Side-chain swaps in a minibinder against a DUF5666 domain-containing protein

The target was a DUF5666 domain-containing protein from an Acidobacteriota bacterium.

Target sequence: MTRTLTAALVAVLTAGAAYAHHSYGAYYENQTITIEGTLETIRFANPHVIMTLRTDAQQLYTLEWQNLVQLRHGNVGPTTLKAGDRIVVIGSPPRDPSSHMITLLREISRPSDGWRWRRTTRQ

Starting binder sequence: SPEARQLYSQAVELVDLLEELVDKGTLTPEDAEVLKDAINSKIQQYNEGYEGEDPELARRMRAIGRRTRRLVRRFRRLVQ

All structures and effects on binding described here were inferred by computation, and none was measured.

Round 1 tried E3D, and the target was predicted to be held far more weakly. E3, in the binder's first helix, had rested against target G25 and formed a salt bridge with target R95. With aspartate there, the binder could not be placed reliably. Aspartate keeps the charge but is one methylene shorter, so reach probably mattered.

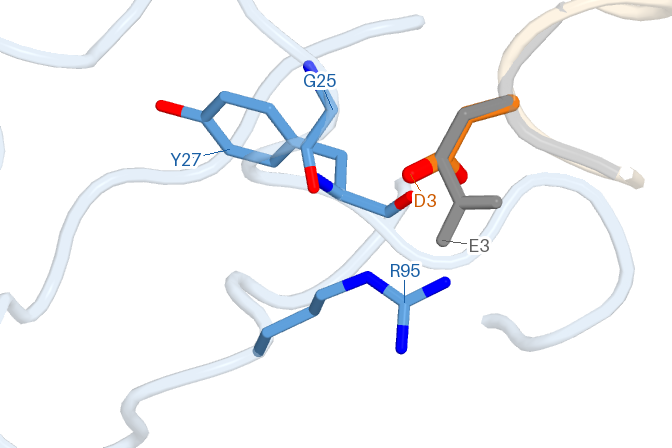
E3D laid onto the earlier design's pose, with the old side chain gray, the new one orange and target G25, Y27 and R95 blue. Only one of the repeated predictions is pictured each time, with dashes for its possible hydrogen bonds; only those that persist from model to model count as bonds in the text.

In round 2, the binder with E13M was expected to bind far less avidly than the best design so far, still the starting sequence. E13, also in the first helix, had made a salt bridge with target R119. Methionine is long and flexible but uncharged, and the loss of that pairing may explain why no convincing complex emerged.

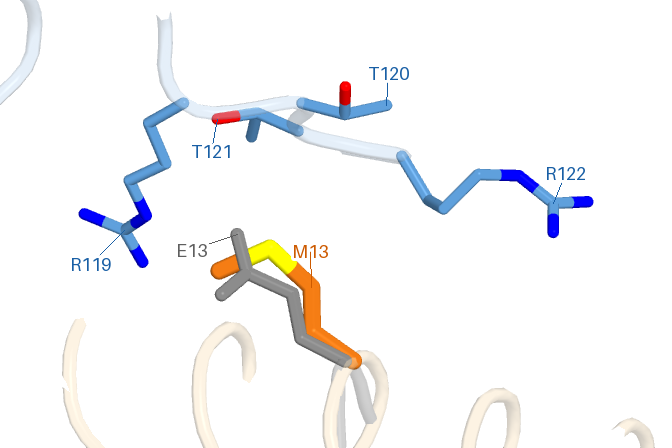
E13M laid onto the earlier design's pose, with target R119, T120, T121 and R122.

In round 3, the predicted effect of L17H was a large drop in target engagement. The first-helix leucine had lain against Q70 and H73, in a helix of the target, whereas the variant's position was uncertain. A flat, polar imidazole probably made a poor substitute for the aliphatic surface of leucine.

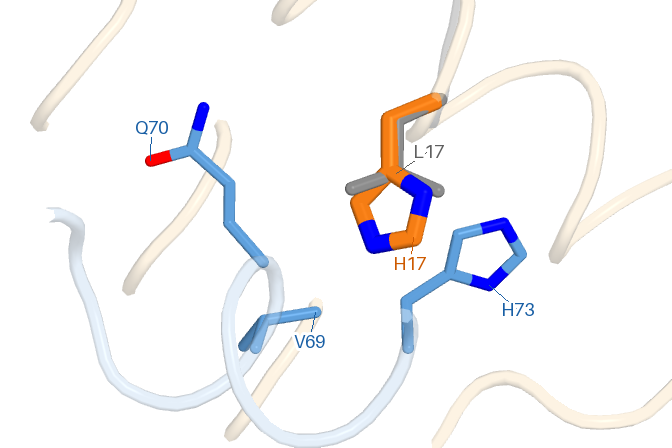
L17H laid onto the earlier design's pose, with target V69, Q70 and H73.

With L14A, in round 4, the modelled hold on the target was much weaker. L14 sat about a helical turn from binder L17 and touched the same target residue, Q70. Alanine removes most of that side chain, and the variant had no dependable binding arrangement. This suggested that even a polar target residue such as glutamine offered useful packing surface.

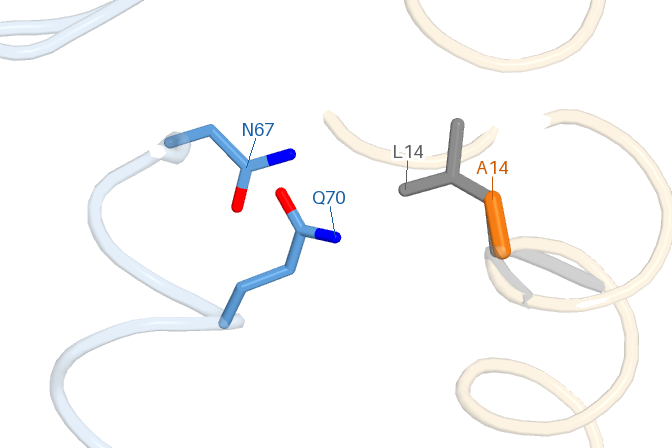
L14A laid onto the earlier design's pose, with target N67 and Q70.

The binder with E13Y, in round 5, was predicted to bind much less avidly than the best design so far. A neutral aromatic ring replaced the glutamate that had paired with target R119, and the complex became ill defined. Since methionine had also fared badly, the missing negative charge was the simplest shared explanation.

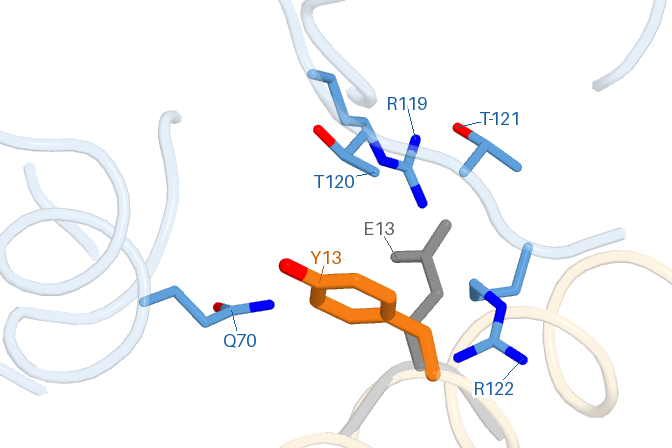
E13Y laid onto the earlier design's pose, with target Q70 and R119 through R122.

In round 6, D31N sharply reduced computed engagement. D31, in the binder's second helix, had touched target V69 and formed a salt bridge with target R72, but no contacts could be assigned to the variant. Asparagine has nearly the size and shape of aspartate without its charge, so this swap pointed fairly directly to the salt bridge.

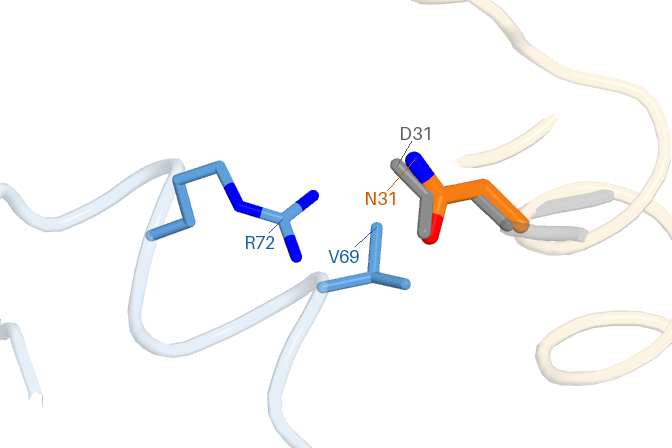
D31N laid onto the earlier design's pose, with target V69 and R72.

Round 7 tried L35V, and the target was expected to be held far more weakly. The second-helix leucine had made a hydrophobic contact with target V69, while the valine variant found no clear seat. Valine is shorter and less comfortable in a helix, and either property could have spoiled the fit.

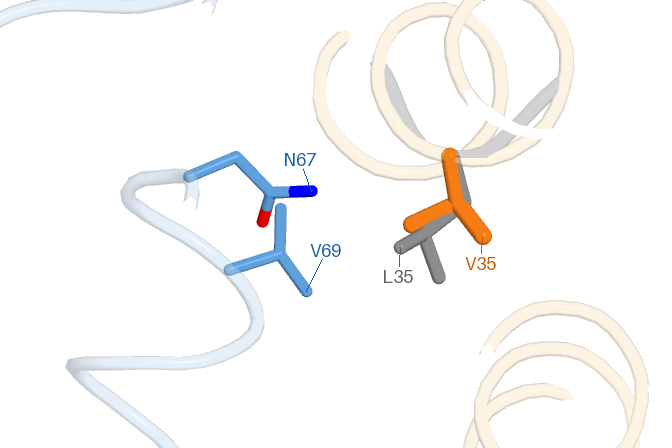
L35V laid onto the earlier design's pose, with target N67 and V69.

In round 8, the binder with L17P was predicted to bind less avidly than the best design so far. The leucine's packing against target Q70 and H73 gave way to an uncertain placement. Proline lacks both leucine's reach and the backbone NH used in helical hydrogen bonding, so a loss was chemically reasonable. The contacts did not explain why it was milder than with histidine.

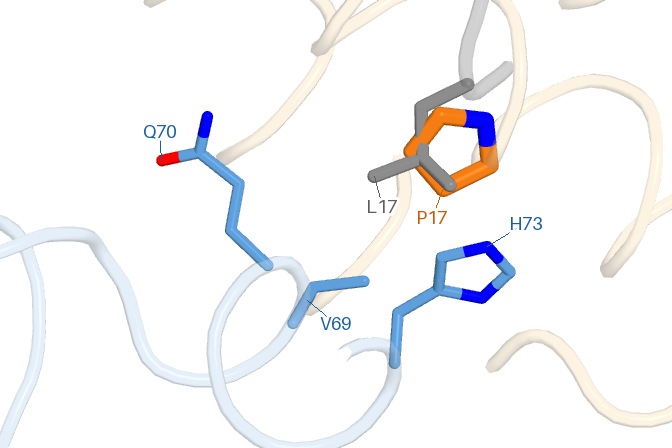
L17P, with target V69, Q70 and H73.

The computed effect of E48T, in round 9, was a steep fall in engagement. E48 lay in the binder's second helix and had no consistent contact with the target, yet the variant could not be positioned with confidence. The contacts offered no explanation, although the lost negative charge and threonine's lower helix propensity were both possible causes.

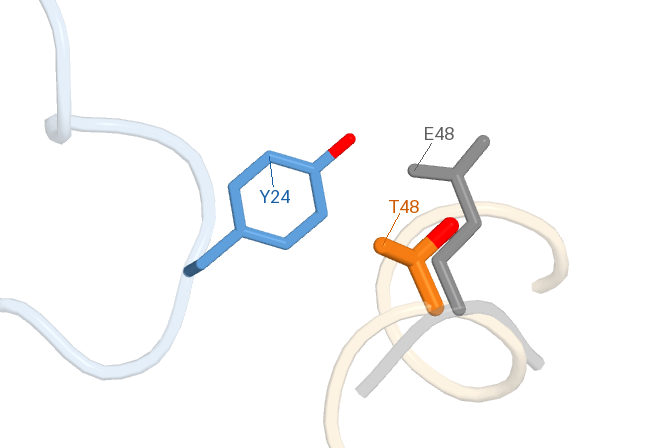
E48T laid onto the earlier design's pose, with target Y24.

With L35F, in round 10, the target was predicted to be held much more weakly. Phenylalanine kept the hydrophobic character of the leucine that had met target V69, but gave no trustworthy complex. A smaller and a larger side chain had now both done badly here, which suggested a need for a particular shape. The starting sequence remained the best design so far.

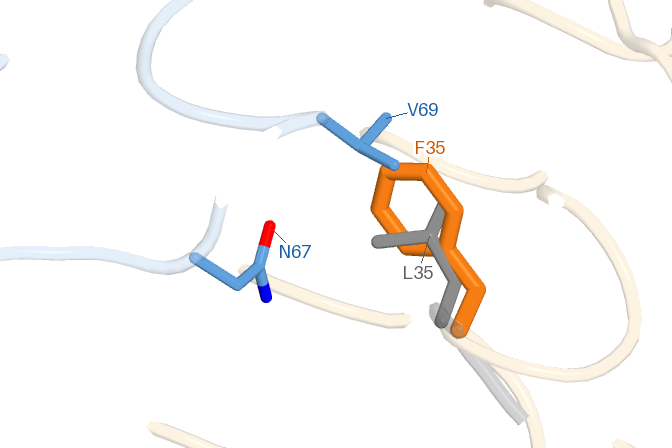
L35F laid onto the earlier design's pose, with target N67 and V69.

In round 11, the binder with S9D was expected to bind far more avidly than the best design so far. Neither serine nor aspartate at this first-helix position made a lasting target contact, and binder Q6 lost its packing against target E29, so the contacts did not account for the gain. One possibility was longer-range attraction between the added negative charge and a target site rich in arginine. S9D was carried forward.

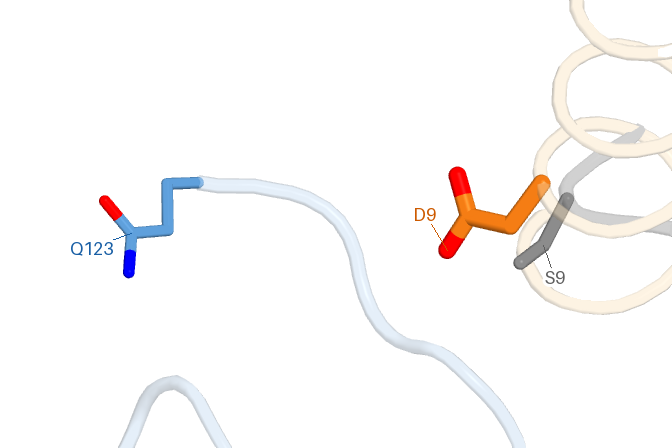
S9D, with target Q123.

In round 12, E13Y was tried on the design carrying S9D, and predicted engagement fell steeply. Binder E13 had still been paired with target R119, and tyrosine again left the complex unresolved. The new aspartate about a turn away apparently could not stand in for that glutamate, and E13 was kept.

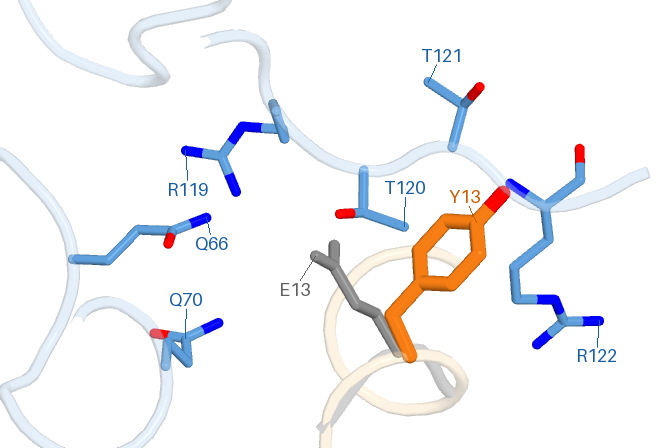
E13Y laid onto the earlier design's pose, with target Q66, Q70 and R119 through R122.

Round 13 revisited D31N on the same background, and the modelled hold on the target was far weaker. The aspartate had retained its contacts with target V69 and R72, whereas the amide variant had no reliable placement. This variant had the same net charge as the starting design, which had adopted a defined pose, so the location of a charge seemed to matter. D31 stayed.

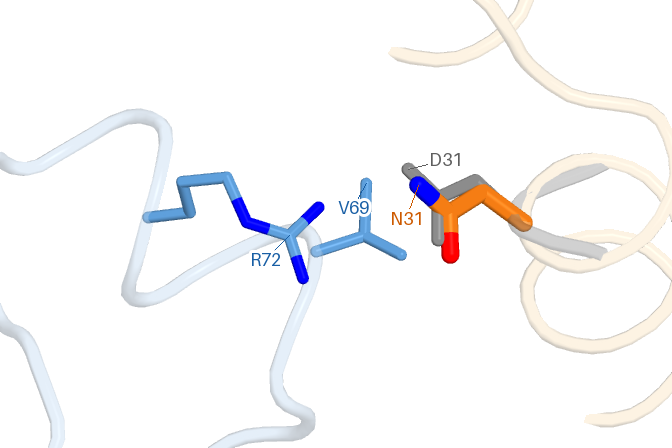
D31N laid onto the earlier design's pose, with target V69 and R72.

The binder with A32D, in round 14, was predicted to bind more avidly than the best design so far. This second-helix position made no persistent target contact before or after the swap. Elsewhere, binder Q6 picked up packing against target L104, a contact also seen in the starting design. As with S9D, general attraction to the target's arginines was plausible, but no direct contact established it. A32D was carried forward alongside S9D.

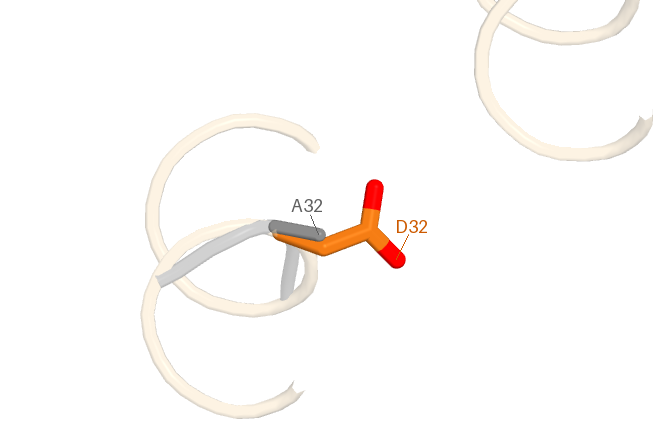
A32D, with the old binder laid onto the new pose and no target residue near enough to be drawn.

In round 15, the computed effect of L17Y was a large reduction in engagement. By this stage the leucine nestled against target V69, Q70 and H73. Tyrosine kept the packing with Q70 and formed a hydrogen bond to H73, but lost V69, and the binder shifted on the target. Binder Q6 and Q10 gained hydrogen bonds to target T103 and E64, respectively, and binder E13 gained packing against target R119. The bulky ring had probably disturbed a close fit in a way that the new contacts could not repay, and leucine was retained.

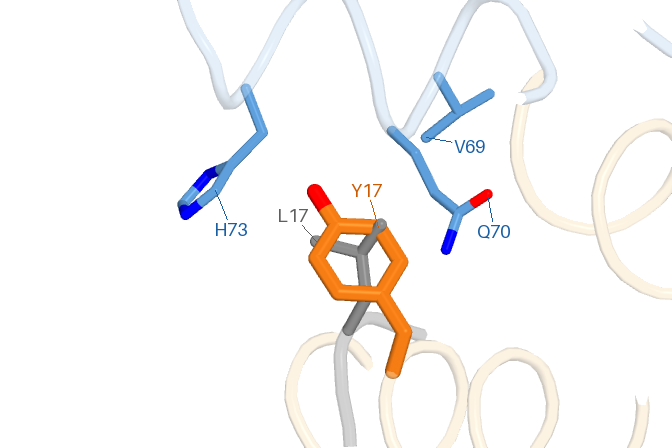
L17Y, with target V69, Q70 and H73.

With E20Q, in round 16, the target was expected to be held about as tightly as by the best design so far. Both glutamate and glutamine at this first-helix position only grazed target H73. Neither made a salt bridge, which may be why removing this charge mattered so little. The swap was not carried forward.

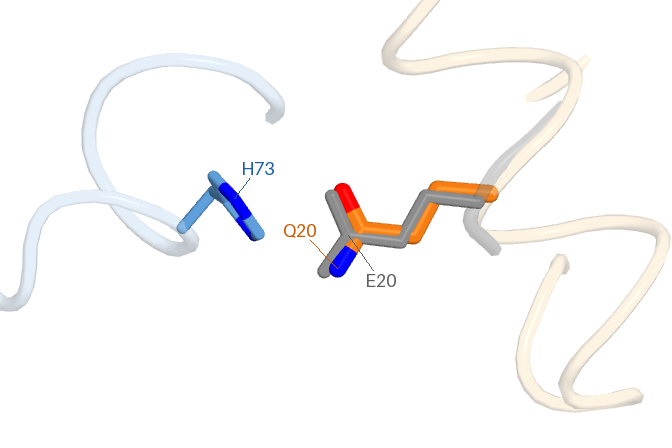
E20Q, with target H73.

The best design overall was S9D+A32D. It was predicted to bind far better than the starting design, and its interface was modelled with confidence.

Final binder sequence: SPEARQLYDQAVELVDLLEELVDKGTLTPEDDEVLKDAINSKIQQYNEGYEGEDPELARRMRAIGRRTRRLVRRFRRLVQ

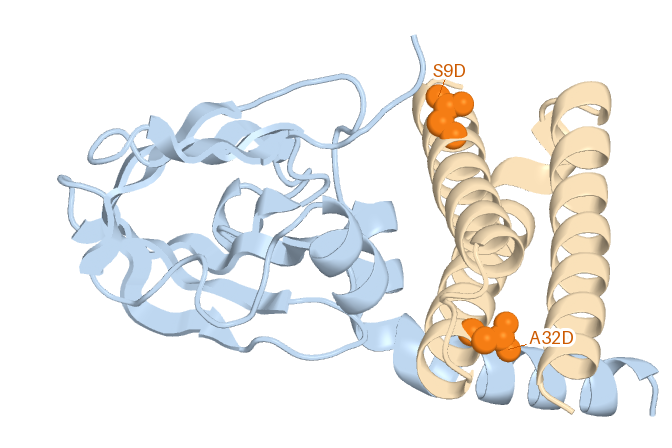
The whole final complex, with the target pale blue, the binder pale orange and the side chains changed by S9D+A32D as orange spheres.

Against this target, the predictions favored a binder with acidic side chains placed to meet arginines. Binder E3 paired with target R95 and seemed to need the length of glutamate. Binder E13 and D31 paired with target R119 and R72, respectively, and seemed to need their charge. Binder D16 made a similar bridge to target R122, though it was never varied. Extra aspartates at binder positions 9 and 32 were favored despite having no steady partners, while the charge at position 20 appeared dispensable.

The predictions also favored leucine at binder positions 14, 17 and 35, against the target helix bearing V69, Q70 and H73. Binder V34 added packing with target N46, N67 and V69, and binder Q6 and Q10 with target L104, but their preferences went untested. The swaps to avoid were those that shortened or neutralized a bridging acid, or replaced one of these leucines with a smaller residue, an aromatic ring or proline. E48T was disfavored too, a reminder that a binder position without a target contact was not necessarily free to change.